Engineer: The binder covers a surface made mostly of strands, with neighbouring loops and a bit of helix, on a SWIM-type domain-containing protein.

The target sequence is: MVKLKVSSQVRRKGYTIFKSNGVKIALETNERIHFNVKGENEEHFVIFDKKRKKFSCDCQFFALHEKPCSHIYAAYLFLKSSKRL

The starting nanobody is: QVQLQESGGGLVQAGGSLRLSCAASGGTSSIKVMAWFRQAPGKAREFAAGIDWDGGETDYEDSVKGRFTISRDNAKNTMYLQMNSLKPEDTAVYYCAAFVFDDDSDEFFFTFYVYWGKGTQVTVSS

Modelled complex:
């Protein structure tokens, strides 16, 4: 399965979001899963492309760095726990 | 840039129906998903219904499933929300959202943008 390389801070924050039920599927299609993911101050959208195994997030960290944010990591944990990877 | 305009909100008695519309204009060819979100007083904005723009697949928040139907008219670039069996708990500002994907060749990540309408008020009285 795909394994995301994340910092310890991102891993810790993402795990907290996941364990607190901060990840919800909004729309699932044949090609993609769209998540609502709780952040510190606001919710963020995470999208997973099922075929290409690619993630995206609308948060500023992801936009600036093009690296997995805590929201992506939380969605990744959700996908692992539900065996959708 | 995509511009979204909601219409069809108003005051309705419990058990009644309303049909919301969201007209999209501007650079609409890249829209992949459109959705309705709603924000009740004092609460966070939350997903209500979504539709895949190409394939027409739909999904709903559990609290509206069976009562609300999302649909689209591609010729008019317009999304609809048929709301039946309305309850006072459905009182909220309803927002149209469009998800626009950027075709990025990154190996592991891609980019998208979300555009929002101004919202339309739905008030359900008992």
């Amino acid at each position: 399965m795909v394994k995301l390389k994340v910092s310890s801070q991102v891993r810790r924050k993402g795990y907290t979001i996941f364990k607190s039920n901060g990840v919800k599927i909004a729309l699932e299609t044949n090609e993609r899963i769209h998540f609502n993911v709780k952040g510190e101050n606001e919710e963020h959208f995470v999208i997973f492309d099922k075929k290409r195994k690619k993630f995206s997030c609308d948060c500023q960290f992801f936009a600036l760095h093009e690296k997995p944010c805590s929201h992506i990591y939380a969605a990744y944990l959700f996908l692992k726990s539900s065996k959708r990877l | 840039q995509v511009q979204l305009q909601e219409s069809g909100g108003g005051l309705v008695q419990a058990g009644g129906s309303l049909r919301l519309s969201c007209a999209a204009s501007g650079g609409t060819s890249s829209i992949k998903v459109m959705a309705w979100f709603r924000q009740a007083p004092g609460k966070a904005r939350e997903f209500a219904a979504g539709i895949d723009w190409d394939g027409g697949e739909t999904d709903y928040e559990d609290s509206v499933k069976g009562r609300f139907t999302i649909s689209r008219d591609n010729a008019k670039n317009t999304m609809y929300l048929q709301m039946n069996s309305l309850k006072p708990e459905d009182t909220a500002v309803y927002y149209c959202a469009a998800f626009v994907f950027d075709d990025d060749s990154d190996e592991f990540f891609f980019t998208f943008y979300v555009y929002w309408g101004k919202g339309t008020q739905v008030t359900v009285s008992s």

What lies against that surface?

Analyst: Mainly CDR3 phenylalanines, around target F45, I47 and the stretch from K54 to D58. Framework aromatics also meet target F45, while CDR2 sits by target L27, T29 and R32. Numbering is sequential along each chain, with no antibody scheme. All structures and effects on binding here are computed, not measured.

Engineer: Call the best binder so far the template. What does F99W/F101Y in CDR3 do?

Analyst: It is expected to reduce affinity. Binder F99 rests on target F45, and tryptophan also reaches target H34 and I47. Tyrosine at 101 keeps the contacts with target R32 and I47 and adds hydrogen bonds to R32 and H34. These added contacts don't explain the loss, and neither mutation can be singled out.

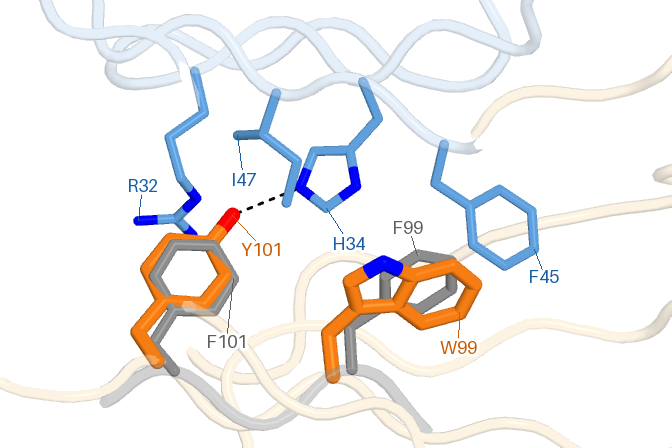
F99W/F101Y, with old side chains gray, new ones orange, and target R32, H34, F45 and I47 blue. Throughout, dashed lines are the polar contacts of just the one model drawn; the discussion ignores those that don't recur across predictions.

Engineer: And F99R alone?

Analyst: That is expected to reduce affinity sharply. The ring lying against target F45 is gone, and the nanobody no longer has a reliable placement. A charged side chain is probably a poor partner for this largely nonpolar patch.

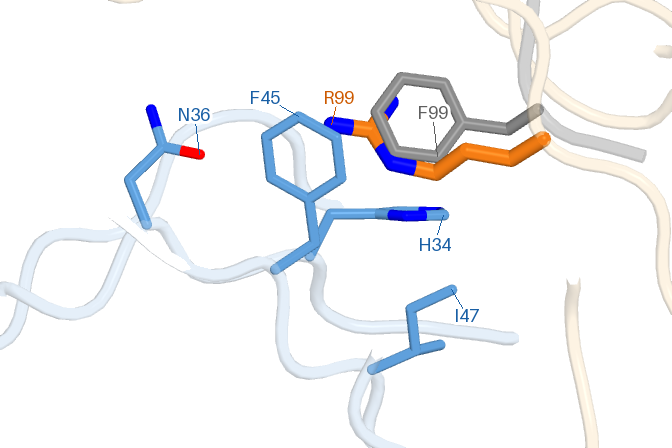
F99R with target H34, N36, F45 and I47.

Engineer: Further along CDR3, what about F110Q?

Analyst: A large drop in affinity is expected. Binder F110 lies against target I47, K54, F55 and S56, and its backbone hydrogen-bonds to the last two. With glutamine, the complex cannot be modelled with confidence. Glutamine has the same backbone groups, so I infer that the ring is needed to seat this part of the loop along the target strand.

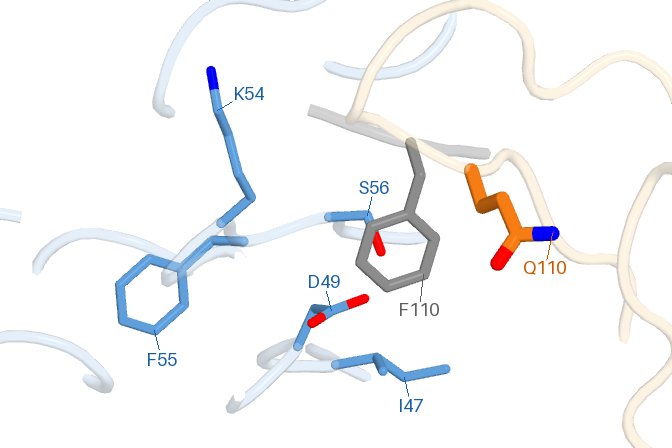
F110Q with target I47, D49, K54, F55 and S56.

Engineer: How does V33Y/D52S, spanning CDR1 and CDR2, fare?

Analyst: The pair is expected to reduce affinity greatly. Binder V33 touches target L27 and H34, while binder D52 meets target T29 and forms a salt bridge with target R32. The variant's position is uncertain. Serine gives up the charge pairing and tyrosine may crowd a small space, so either could be responsible.

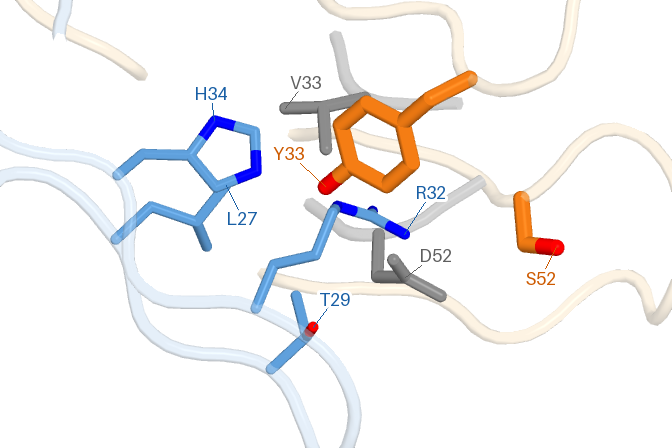
V33Y/D52S with target L27, T29, R32 and H34.

Engineer: What happens with I51F/F101K, in CDR2 and CDR3?

Analyst: Predicted affinity is reduced. Binder position 51 only grazes target L27, before and after. Lysine at 101 loses the ring's contacts with target R32 and I47 and brings a positive charge near target R52. Elsewhere, binder D54 approaches the similarly charged target E31, and binder F109 gains target L4 and I72. Repulsion and lost packing are plausible causes, though I51F may contribute.

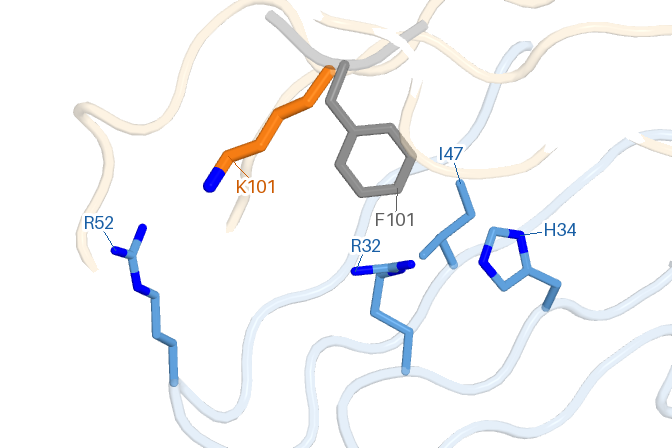
F101K with target R32, H34, I47 and R52.

Engineer: And F99S/F112Y, both in CDR3?

Analyst: This variant is expected to reduce affinity severely, and it has no dependable binding geometry. Serine removes the ring next to target F45. Binder F112 nestles among target F45, I47, S56, C57 and D58, where an added hydroxyl might lack room or a partner. The two effects can't be separated.

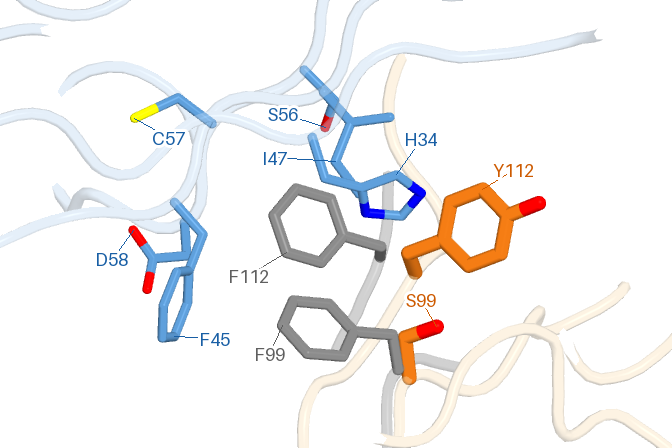
F99S/F112Y laid onto the template's pose, with target H34, F45, I47, S56, C57 and D58.

Engineer: Suppose the tyrosine comes with a CDR2 mutation, as D59N/F112Y?

Analyst: Again, much lower affinity is expected, with no trustworthy placement. Binder D59 touches target L27 and hydrogen-bonds to the backbone of target E28. Asparagine keeps its size but removes its charge. F112Y is suspect because both variants share it, but neither isolates it.

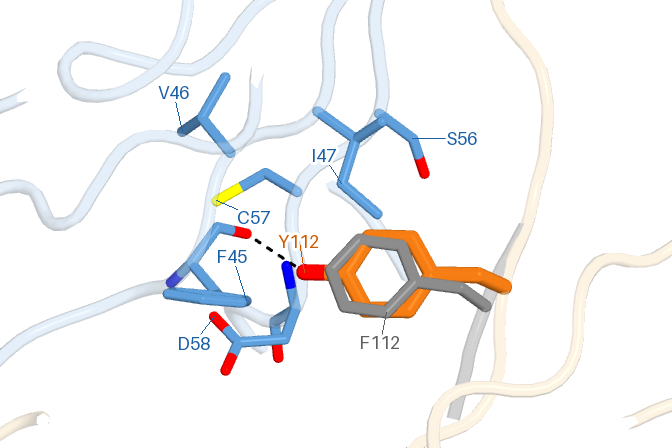
F112Y with target F45, V46, I47, S56, C57 and D58.

Engineer: What does F109V do in CDR3?

Analyst: It is expected to reduce affinity. The phenylalanine spans target F55, F62, E66 and P68, whereas valine reaches only F62 and P68. Binder D106 no longer sits near the like charge of target E66, but that relief apparently doesn't make up for the smaller contact surface.

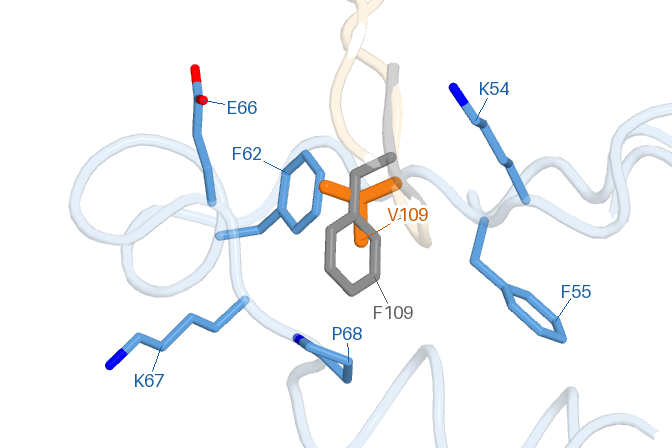
F109V with target K54, F55, F62, E66, K67 and P68.

Engineer: How about F99T/F110R?

Analyst: Expected affinity falls steeply, and the model cannot settle the nanobody on the target. The variant removes both the ring against target F45 and the ring beside target I47 and F55. Each position has already fared badly with a single polar or charged replacement, so both mutations may contribute.

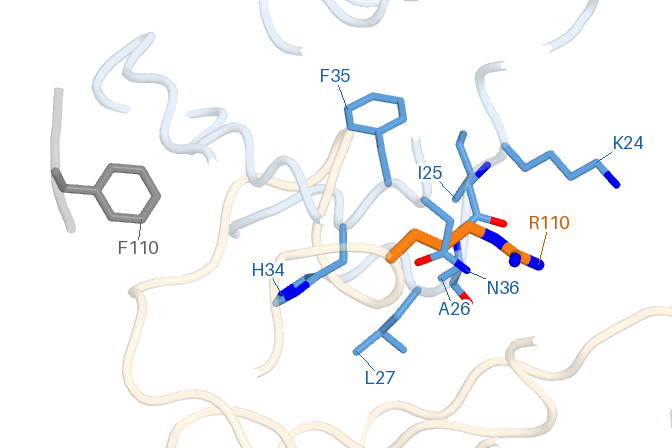
F110R in the variant laid onto the template's pose, with target K24 to L27 and H34 to N36.

Engineer: And tryptophans in CDR2 and CDR3, E57W/F112W?

Analyst: They are expected to reduce affinity strongly, so the starting design remains the template. Binder E57 lies against T29 in a target loop, and binder F112 sits between the target strands carrying F45 and S56. Tryptophan may be too bulky at either site, but without a reliable structure that is conjecture.

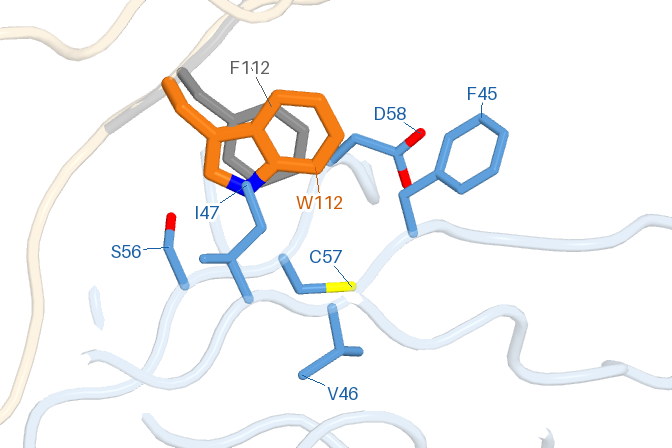
F112W with target F45, V46, I47, S56, C57 and D58.

Engineer: What about F108S in CDR3?

Analyst: It is expected to enhance affinity, and this variant becomes the template. Binder F108 engages the target through a backbone hydrogen bond with F55, with no steady packing from its ring. Serine's backbone bonds to target K54 instead. Binder F110 gains target D49, while binder D106 loses both its bond to target K54 and its unfavourable closeness to target E66. Shedding an underused ring may let the loop settle more comfortably.

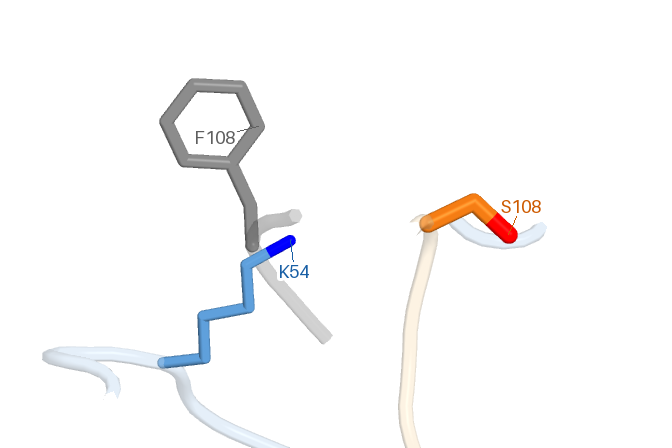
F108S with target K54, the old binder laid onto the new pose.

Engineer: On that template, how does V33A/F109L do?

Analyst: Predicted affinity is enhanced, and both mutations carry forward. Alanine only brushes target L27 and H34, where valine makes fuller contact. Binder F109 touches just target E66 in the F108S template, and leucine has no lasting contact. Elsewhere, binder framework R45 gains a salt bridge with target E43 and a backbone hydrogen bond to target K38, and binder E57 bonds to target N30. The gain may come from this subtle reseating, though the pair alone can't show which mutation drives it.

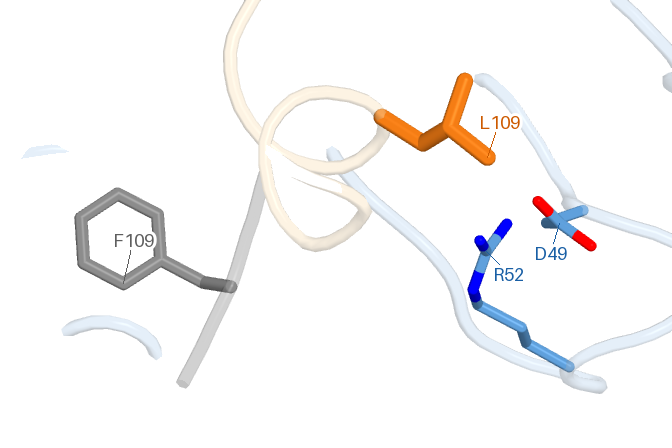
F109L with target D49 and R52, the old binder laid onto the new pose.

Engineer: And D59E in CDR2?

Analyst: That is expected to reduce affinity drastically. The aspartate sits against target L27, and with glutamate the whole arrangement becomes uncertain. The charge is unchanged and the side chain is just one methylene longer, which suggests that reach and geometry matter here.

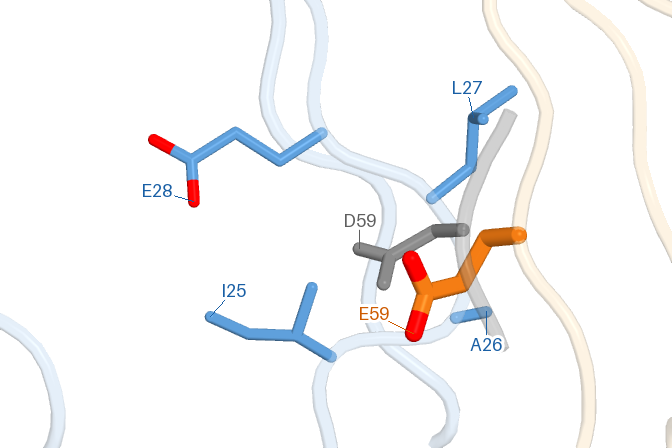
D59E with target I25, A26, L27 and E28.

Engineer: What does putting the phenylalanine back, L109F, do?

Analyst: It is expected to enhance affinity and joins the template. The ring reaches target F62 and E66, where leucine makes no stable contact, probably because a broad aromatic face suits that surface. This also clarifies the earlier pair. The template now differs from the F108S variant only by V33A, so alanine earns the credit for the predicted gain between them.

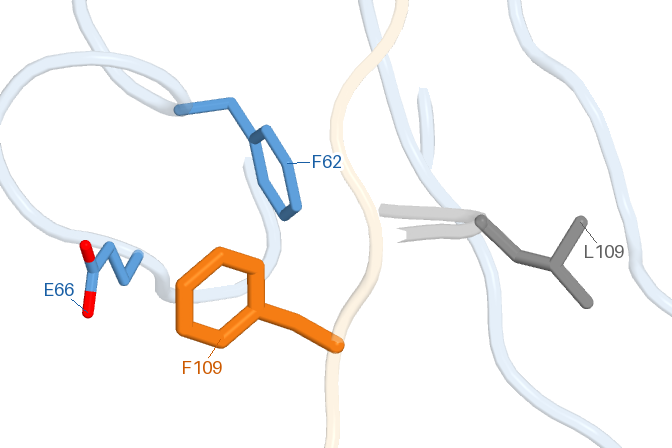
L109F with target F62 and E66, the old binder laid onto the new pose.

Engineer: How about D104S in CDR3?

Analyst: Affinity is expected to stay about the same, and the template keeps D104. Neither residue holds a consistent contact with the target, which fits a position contributing little to the interface.

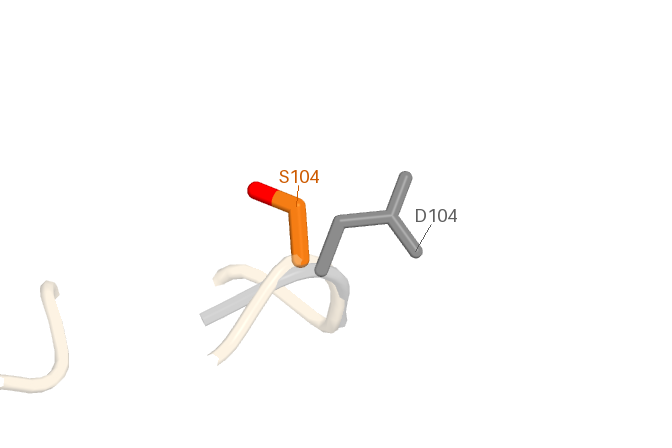
D104S, with no target residue close enough to be drawn.

Engineer: And F101I?

Analyst: No appreciable change in affinity is predicted, so F101 stays in the template. Isoleucine covers target R32 and I47 as phenylalanine does. Nonpolar bulk seems sufficient here, even without a ring.

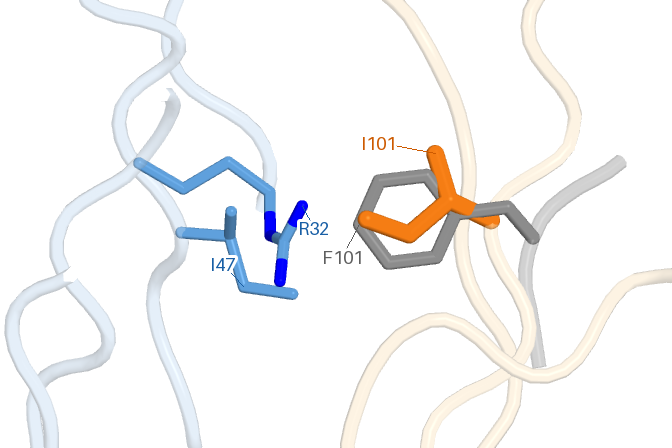
F101I with target R32 and I47.

Engineer: What happens with A33Y/S108W?

Analyst: It is expected to reduce affinity by a wide margin. Tyrosine lies against target L27, T29 and R32, where alanine makes only glancing contacts. Serine at 108 skims target K54, whereas tryptophan reaches target V2, K3, L4, F55 and Y76 and restores the backbone bond with F55.

The nanobody also shifts. Binder K32 loses its backbone bond to target R32, binder D52 leaves target T29, and binder F47 moves from target A26 to L27. Binder F99 and D106 gain contacts with target I47 and K54, respectively. The added bulk may displace the binder from a better fit, though either mutation could be the cause.

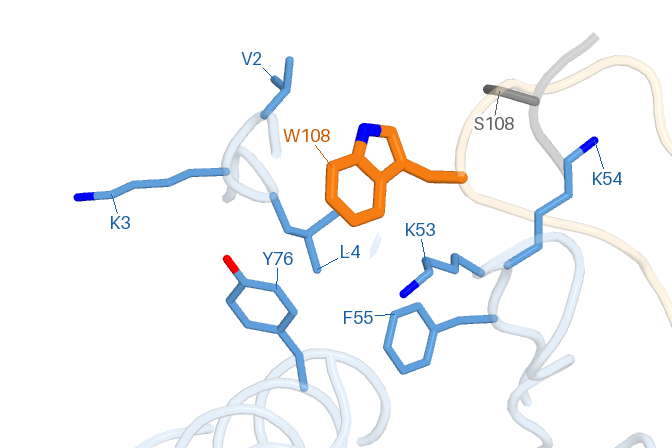
S108W with target V2, K3, L4, K53, K54, F55 and Y76, the old binder laid onto the new pose.

Engineer: Which design comes out best overall?

Analyst: The starting nanobody with V33A/F108S. Together these mutations are expected to enhance affinity greatly, and the interface is modelled with confidence.

Its sequence is: QVQLQESGGGLVQAGGSLRLSCAASGGTSSIKAMAWFRQAPGKAREFAAGIDWDGGETDYEDSVKGRFTISRDNAKNTMYLQMNSLKPEDTAVYYCAAFVFDDDSDESFFTFYVYWGKGTQVTVSS

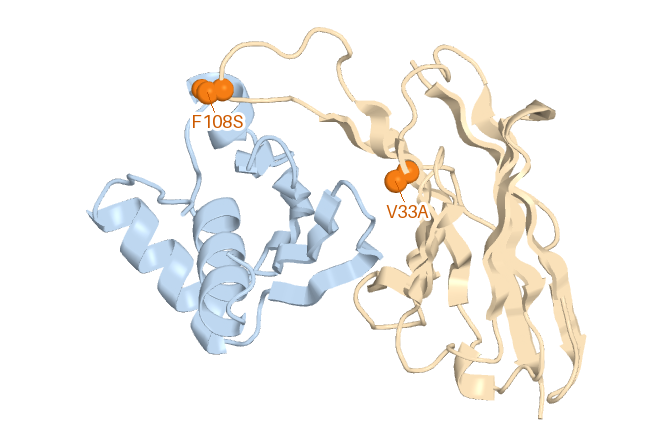
The whole final complex, with the target pale blue, the binder pale orange, and the V33A/F108S side chains as orange spheres.

Engineer: So what does this target want from a binder?

Analyst: The predictions favor phenylalanines at binder 99, 110 and 112, covering target F45, I47 and the K54 to D58 stretch, with binder F37, V114 and W116 also around target F45. Single mutations support this at 99 and 110, while the evidence at 112 comes only from pairs. At binder 109, facing target F62, phenylalanine does better than valine or leucine. Binder 101 accepts phenylalanine or isoleucine.

In CDR2, they favor the short aspartate at 59, beside target L27 and the E28 backbone. The best design also keeps binder D52 paired with target R32 and binder E57 bonded to target N30. Small residues are preferred at two binder sites, alanine at 33 and serine at 108, while 104 takes aspartate or serine equally well.

The predictions argue against polar or charged replacements for the central rings and against lengthening binder D59. Less certainly, they disfavor lysine at 101 and extra bulk at 33, 108 or 112, even where a larger side chain touches more of the target.